Substitutions in a nanobody against a peptidoglycan binding-like protein

An aspartate on a helix marks this site, flanked by other charged residues and near a loop containing tyrosine, glycine and proline. The target is a peptidoglycan binding-like domain-containing protein from Micromonosporaceae, possibly represented here by a single domain.

Target sequence: MVASGSVQLVGSGPASAATPTCVKSVTYQGALVPAASTNSVDCNMVRGNVSDGVARLQDTMNDCYPGTLRAVGVYPLIVDGNFGGNTQKALIEVQKVARTSADGVYGPNTRKAMLHVDPDYGDPCRRVS

Starting nanobody: QVQLQESGGGLVQPGGSLRLSCAASGSPFDISHMGWYRQTPGNQRELVATITASGRTKYADSLKGRFTISRENAENTVYLQMNSLKPEDTAIYYCKYNKELGPGEFADYWGQGTQVTVSS

The two are predicted to dock like this:
């Protein structure tokens, strides 16, 4: 367990600000999207996480950003659910092209900025809110 | 420019099988999404099957179990195995190549089609 060394600078109550970890895939607005155990799409993933939510992110980046991943030598990602160095590198580049903070951390802002797998016909990928 | 060459169509009796092939060139195949569609006179093209660059497949609900899409990246080719063919499967079958033009931008390219005729 890695303890956070960060300074707690929030102005409100301490416990209610935590964003849960994404641990699975759900259908959300017609796309396959990482979600917390509660089915909430307001969730985070970071290097070191291991889950079906990470596998969903890996699959999504392979399908929706293959050229982006190829350009930095990580295509295709192994869809193993382990958020490792290649997944982090891929996510940083996806965040750059999606024009959001390229910090290698998946969260609600990244969800809104990037494309997600559309499991139906037509375009293979779509944005969600 | 993407070039697509379909083959494998023809005349077959009901209950028979055909394997369609679509060879692609002019664009990187390993990052493309591919598909098969079909069209009868007077109707819009309809989905038969798709396969993503990563190998995830989707089939029209009515065709699941009889048709199998696959890809062979070493040969730049997508296949459609069609089993238990019925007269209603008679159509022109088109290969679709979905190319990423830039981040988040995809365009479809179509082959000329190959005729499949299932006659009693």
């Amino acid at each position: 367990m890695v303890a956070s060394g960060s300074v707690q600078l929030v102005g409100s109550g301490p416990a209610s600000a935590a964003t849960p970890t994404c641990v699975k895939s759900v259908t959300y607005q017609g796309a396959l999207v990482p979600a917390a155990s509660t089915n909430s799409v307001d969730c985070n993933m970071v290097r070191g996480n291991v889950s079906d939510g990470v596998a969903r992110l890996q699959d999504t980046m392979n399908d929706c950003y293959p050229g982006t991943l190829r350009a930095v030598g990580v295509y295709p990602l192994i869809v193993d659910g382990n958020f490792g160095g290649n997944t982090q590198k891929a996510l940083i580049e996806v965040q750059k092209v999606a024009r959001t903070s390229a910090d290698g951390v998946y969260g609600p802002n990244t969800r809104k900025a990037m494309l997600h797998v559309d499991p139906d016909y037509g375009d293979p990928c779509r944005r969600v809110s | 420019q993407v070039q697509l060459q379909e083959s494998g169509g023809g005349l077959v009796q009901p209950g028979g099988s055909l394997r369609l092939s679509c060879a692609a060139s002019g664009s990187p195949f390993d990052i493309s999404h591919m598909g098969w569609y079909r069209q009868t006179p007077g109707n819009q093209r309809e989905l038969v099957a798709t396969i993503t660059a990563s190998g995830r497949t989707k089939y029209a609900d009515s065709l699941k179990g009889r048709f199998t899409i696959s890809r062979e990246n070493a040969e730049n080719t997508v296949y459609l195995q069609m089993n238990s063919l019925k007269p209603e499967d008679t159509a022109i079958y088109y290969c679709k190549y979905n190319k990423e033009l830039g981040p988040g931008e995809f365009a479809d390219y179509w082959g000329q089609g190959t005729q499949v005729t299932v006659s009693s």

All structures and binding effects here are computed, not measured. Numbering is sequential along each chain and follows no antibody scheme.

The starting design is the first baseline, and it uses all three binding loops (CDRs). In CDR1, D30 forms a salt bridge with target R70. Binder H33 and the CDR2 residues T52, S54 and R56 surround the helical aspartate, target D63, while binder K58 pairs with target D120. In CDR3, E100 hydrogen-bonds to the backbone of target G67.

Variant 1. When P to E at position 28 (CDR1) and A to L at position 53 (CDR2) enter the baseline, predicted binding weakens. E28 makes no lasting contact. L53 rests against target Y75, but binder I31, H33 and K58 lose packing against target P66, P124 and D120, respectively. The larger leucine may displace its neighbors. The baseline stays.

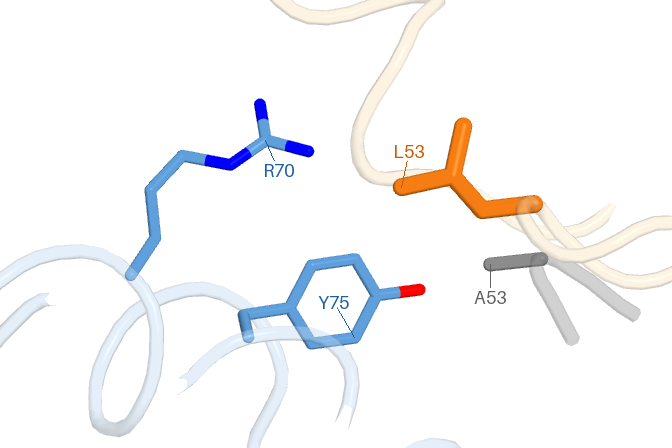
A to L at position 53 near target R70 and Y75, with the old side chain gray, the new one orange and target residues blue. In every panel, a dashed line is a polar contact in that particular model; the text goes by what most predictions agree on, which may be fewer bonds.

Variant 2. With D to E at position 30 (CDR1), T to R at position 52 (CDR2) and K to E at position 96 (CDR3), the binder is expected to bind less avidly. E30 keeps the salt bridge to target R70 but loses a backbone hydrogen bond to target Y75. R52 pairs with target D63 and reaches P124, apparently at the expense of binder H33. E96 has no stable partner. None is kept.

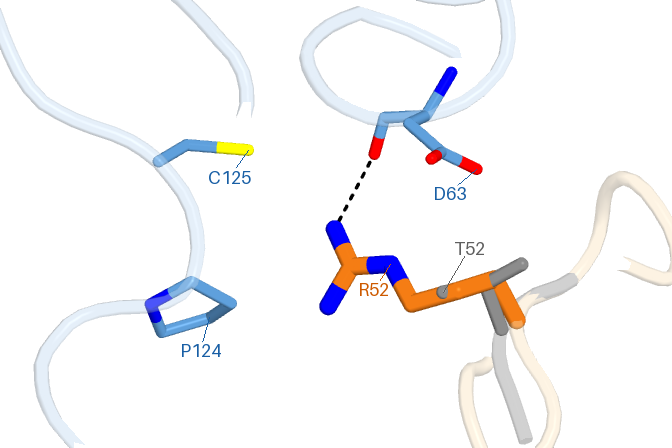
T to R at position 52, with target D63, P124 and C125.

Variant 3. It seems that S to D at position 54 and K to L at position 58, both in CDR2, are highly unfavorable to predicted binding. The complex cannot be placed reliably, so the new contacts are unknown. Plausibly, D54 repels target D63, which serine hydrogen-bonds, while leucine cannot replace the salt bridge to target D120. Both are discarded.

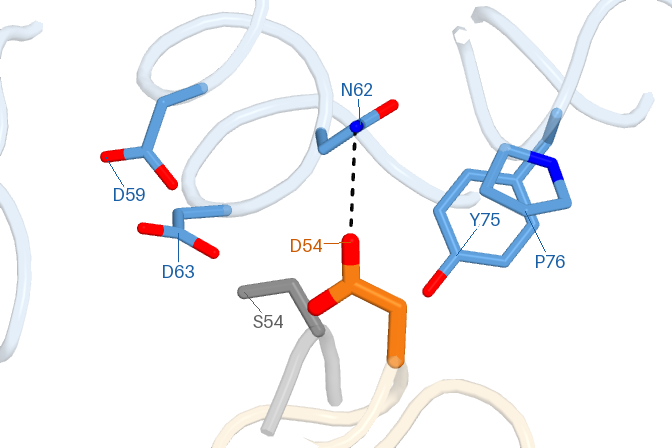
S to D at position 54, with target D59, N62 and D63.

Variant 4. Introduced into CDR3, G to S at position 104 and F to V at position 106 compromise the predicted affinity. S104 only brushes target L115, and the shorter valine loses the phenylalanine's contact with target C64. The pose shifts, giving binder E100 a hydrogen bond to target T68 but costing D30 its bond to target Y75. The baseline is unchanged.

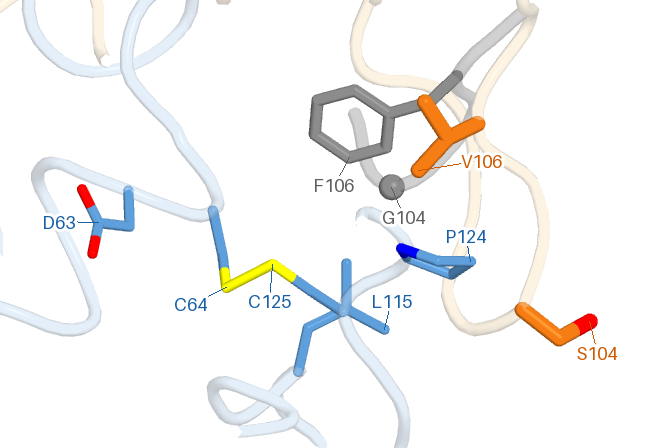
F to V at position 106 and G to S at position 104, with target C64 and L115.

Variant 5. When S to T at position 54 and R to K at position 56 are introduced into CDR2, modelled binding improves. T54 trades a hydrogen bond to target D63 for packing against N62, perhaps through its added methyl group. K56 keeps the salt bridges to target D59 and D63, although it lies near the target's own positive R56. Binder F106 gains contact with target P66, while T52 lets go of D63. These mixed changes do not clearly explain the gain. Both substitutions join the baseline.

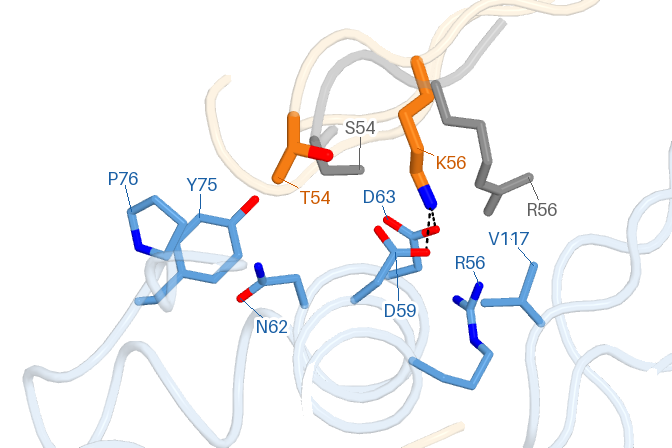
R to K at position 56 and S to T at position 54, with target R56, D59, N62 and D63.

Variant 6. With A to V at position 53 and K to Y at position 58, the binder is predicted to bind far less avidly. V53 settles against target D63 and P66. Baseline K58 now hydrogen-bonds to the backbone of target P119 and lies against Y121, whereas tyrosine merely leans on P119. Binder E100 and F106 lose their packing with target P66. Neither substitution is retained.

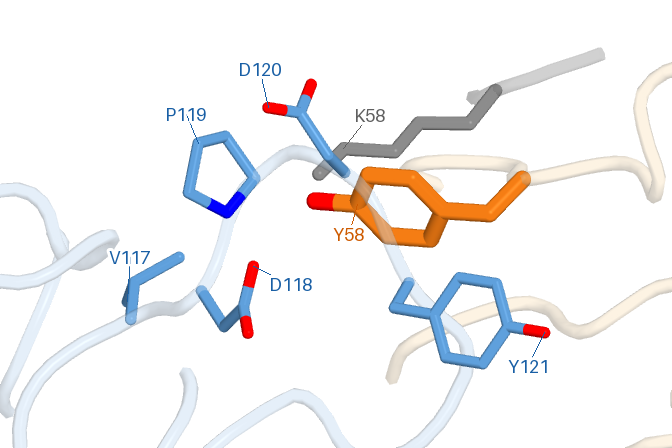
K to Y at position 58, with target P119, D120 and Y121.

Variant 7. It seems that K to Y at position 58 and E to Q at position 100 (CDR3) are strongly unfavorable to computed binding. Y58 again lacks the hydrogen bond to target P119, suggesting that a ring is a poor stand-in for lysine's flexible amine. Neutral Q100 still bonds to the backbone of target G67 but leaves P66, and binder F106 comes away from target C64 and P66. The baseline holds.

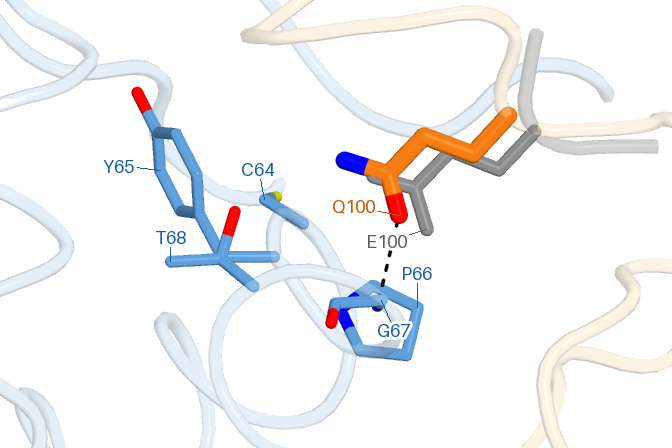
E to Q at position 100, with target P66, G67 and T68.

Variant 8. Introduced together, D to S at position 30 and G to N at position 104 give a much lower predicted affinity. S30 reduces the salt bridge with target R70 to a hydrogen bond and drops the link to Y75. N104 bonds to target Y65 and touches L115, but these additions may not repay the lost charge pairing. Both are set aside.

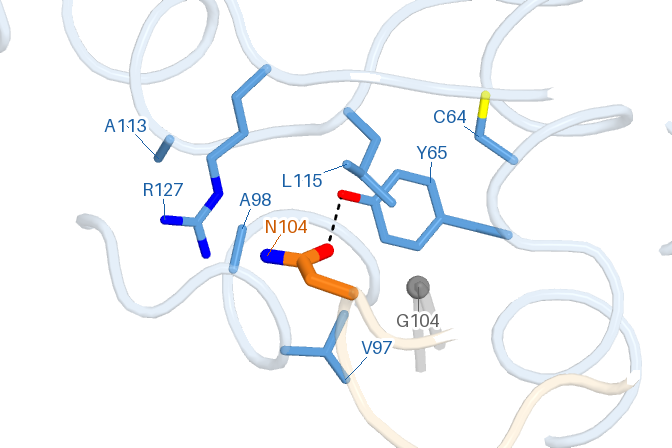
G to N at position 104, with target C64, Y65 and L115.

Variant 9. When P to W at position 28 and A to Y at position 53 enter the baseline, computed binding weakens. W28 finds no lasting partner. Y53 lies against target Y75, while binder D30 and I31 lose their contacts with that residue. As with leucine, bulk at position 53 appears to compete with CDR1. The baseline stays.

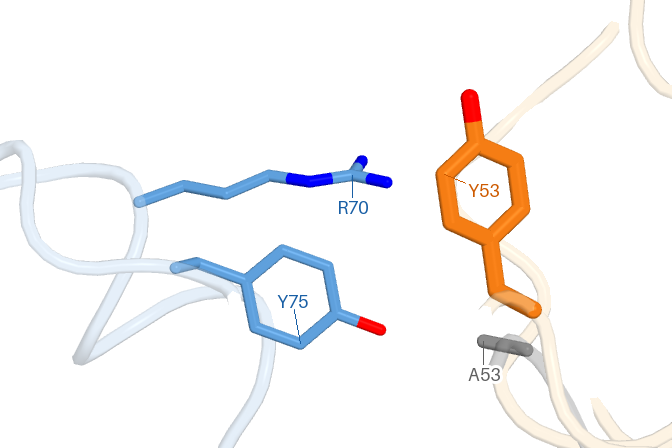
A to Y at position 53, with target R70 and Y75.

Variant 10. With K to T at position 99 and G to A at position 104, both in CDR3, the binder is expected to bind more avidly. T99 only grazes target P66, and position 104 moves its light contacts to target T68 and V97. The benefit may be indirect: binder E100 now fits against target Y65 and G67 and adds a backbone-to-backbone hydrogen bond with G67, although binder P103 and F106 lose some packing. Both substitutions are carried forward.

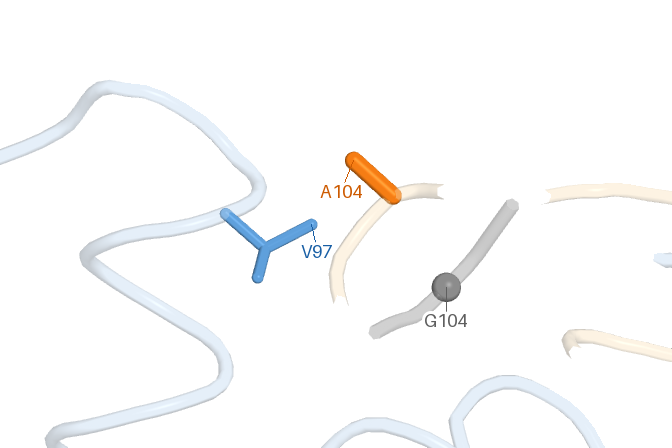
G to A at position 104 near target V97, with the old binder laid onto the new pose.

Variant 11. It seems that S to T at position 32 and M to A at position 34 (CDR1), with D to E at position 108 (CDR3), are favorable to predicted binding. Unlike serine, T32 nestles against target C64 and P66. Positions 34 and 108 have no steady partner before or after. The pose shifts: binder D30 meets target P66 and G67, I31 leaves P66 and Y75, and H33 exchanges its bond to the backbone of target D63 for one to Y121. The separate contributions are unresolved, and all three join the baseline.

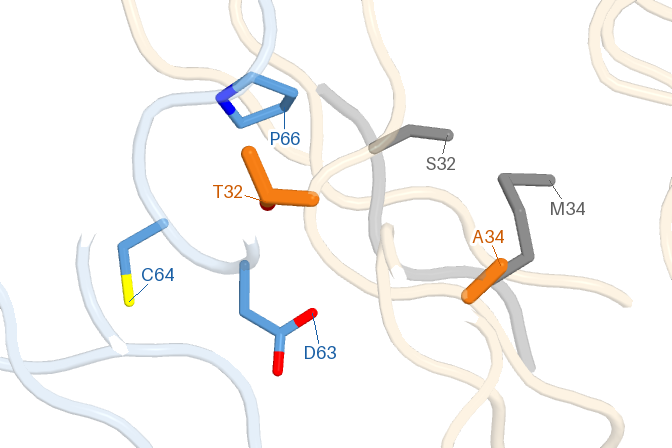
S to T at position 32 and M to A at position 34, with target D63, C64 and P66 and the old binder laid onto the new pose.

Variant 12. Introduced into the baseline, H to V at position 33 (CDR1) and E to F at position 100 severely compromise the modelled affinity. Valine loses histidine's hydrogen bonds to the backbone of target Y121 and D123. F100 touches target L115 but gives up glutamate's bonds to G67 and T68. Nonpolar side chains probably leave these polar groups unsatisfied. Neither is kept.

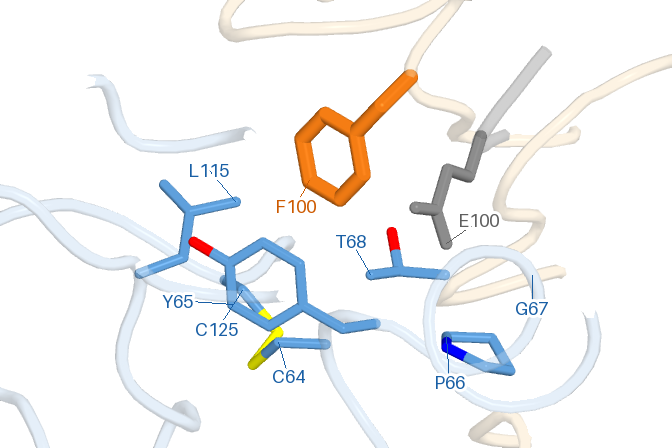
E to F at position 100, with target G67, T68 and L115.

Variant 13. When H to F at position 33 and A to G at position 53 are introduced, predicted binding weakens sharply. F33 still covers target D123 and P124 but has no ring nitrogens for hydrogen bonding. G53 loses alanine's packing with target D63 and P66 and its backbone bond to D63, so a methyl group may be useful here. The baseline stands.

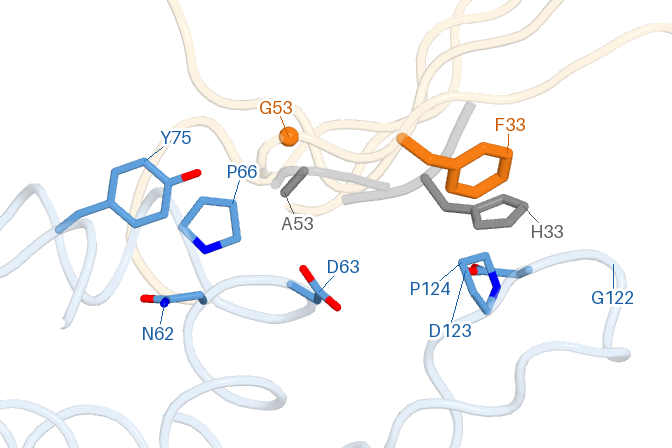
H to F at position 33 and A to G at position 53, with target D63, P66, D123 and P124.

Variant 14. With A to N at position 53 and N to M at position 98 (CDR3), the binder is predicted to bind much less avidly. N53 hydrogen-bonds to target Y75 and abandons D63 and P66. M98 keeps contact with target P124 and extends to D123, where binder H33 loses its bond and packing, possibly through crowding. Both are dropped.

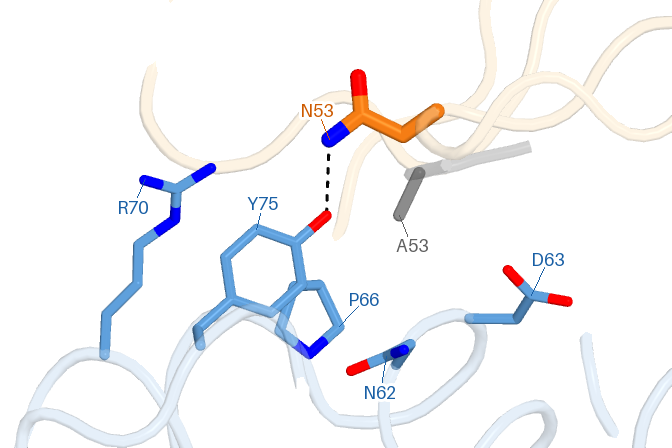
A to N at position 53, with target D63, P66 and Y75.

Variant 15. It seems that D to Q at position 30, H to Q at position 33 and A to N at position 53 are very unfavorable to modelled binding. Q30 offers target R70 a hydrogen bond without charge pairing. Q33 preserves the bonds to the backbone of target Y121 and D123 but lacks the ring's packing. N53 bonds to target N62, D63 and Y75, while binder T52 and T54 loosen their hold on D63. Hydrogen bonds alone appear insufficient, and the baseline remains.

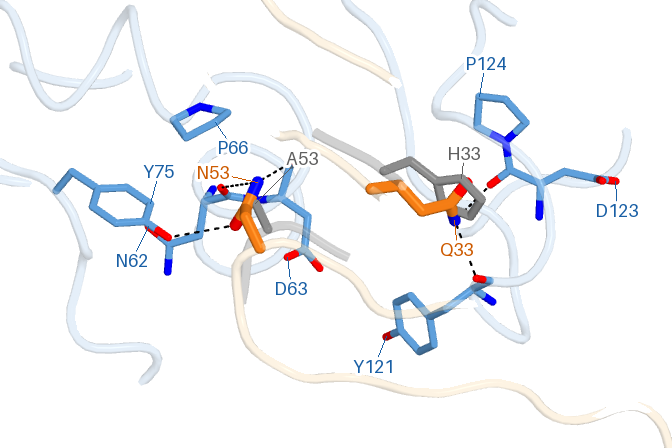
H to Q at position 33 and A to N at position 53, with target D63, Y75, Y121 and D123.

Variant 16. Introduced into the binder, H to Y at position 33 and K to N at position 58 greatly reduce the computed affinity. Y33 bonds to target D123 but loses histidine's links to the loop backbone. N58 bonds to the backbone of target D120 and Y121, yet cannot supply the D120 salt bridge that lysine makes in this baseline. Binder T50 and framework L47 also lose contacts with this loop. Neither substitution is adopted.

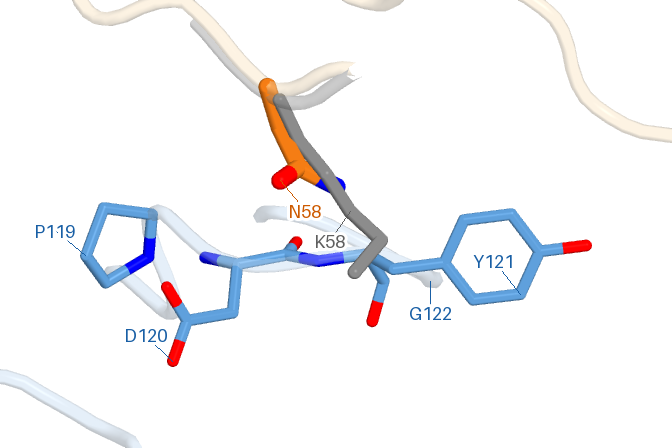
K to N at position 58 near target P119 through G122, with the old binder laid onto the new pose.

Variant 17. When T to R at position 50 and T to A at position 54 enter CDR2, predicted binding is much weaker. The long arginine bonds to the backbone of target P119 instead of Y121, and binder H33 loses its bonds to that loop. A54 keeps its backbone bond to target D63 but lacks threonine's hydroxyl bond and packing. Either change could be responsible. The baseline stays.

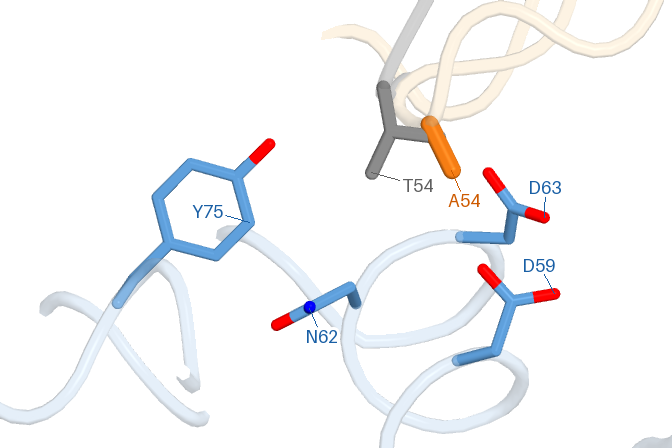
T to A at position 54, with target D59, N62 and D63.

Variant 18. With D to K at position 30 and K to V at position 96, the binder is expected to bind far less avidly. The charge reversal removes the salt bridge to target R70, probably adds repulsion, and leaves only faint contact with P66 and G67. V96 loses a marginal contact with target P124, and binder H33 partly releases the target's Y121 loop. Both are rejected.

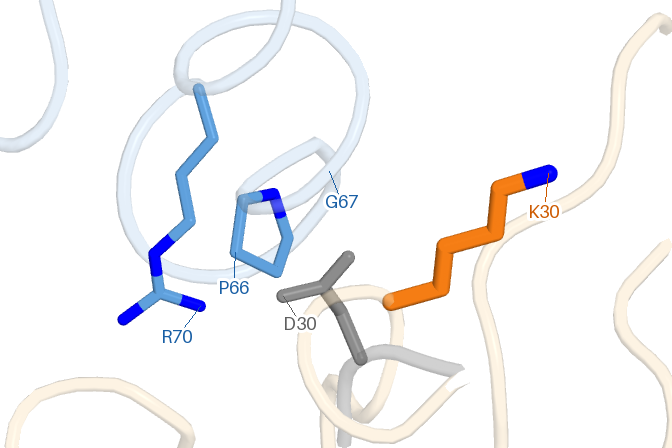
D to K at position 30, with target P66, G67 and R70.

The best design is variant 11, which includes the substitutions of variants 5 and 10. Its interface is modelled with confidence, and its predicted binding is far better than that of the start.

Final nanobody: QVQLQESGGGLVQPGGSLRLSCAASGSPFDITHAGWYRQTPGNQRELVATITATGKTKYADSLKGRFTISRENAENTVYLQMNSLKPEDTAIYYCKYNTELGPAEFAEYWGQGTQVTVSS

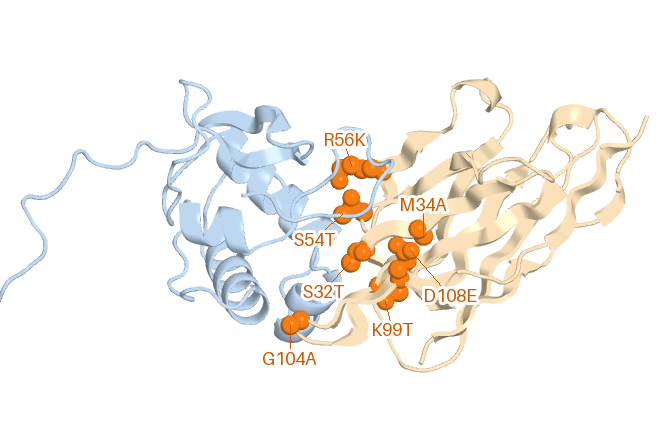
The final complex, with the target pale blue, the binder pale orange and side chains that differ from the start as orange spheres.

Since every variant combines substitutions, preferences at single positions are inferences. The predictions favor matched charges: aspartate at binder position 30 for target R70, lysine at 56 for target D59 and D63, and lysine at 58 for target D120. Around target D63 they favor compact residues, with threonines at 52 and 54 flanking alanine at 53.

The target's exposed backbone appears to need side chains that both pack and hydrogen-bond. Binder H33 does this along target Y121 to P124, supported by binder T50, and binder E100 does it along target Y65 to T68. Threonine at 32, alanine at 104 and phenylalanine at 106 supply nearby packing.

The predictions argue against removing the charges at binder positions 30, 58 and 100, placing an acid at 54, enlarging 50, 52 or 53, or replacing H33 with a residue that reproduces only part of its role. They favor modest changes around these anchors over new contacts that displace them.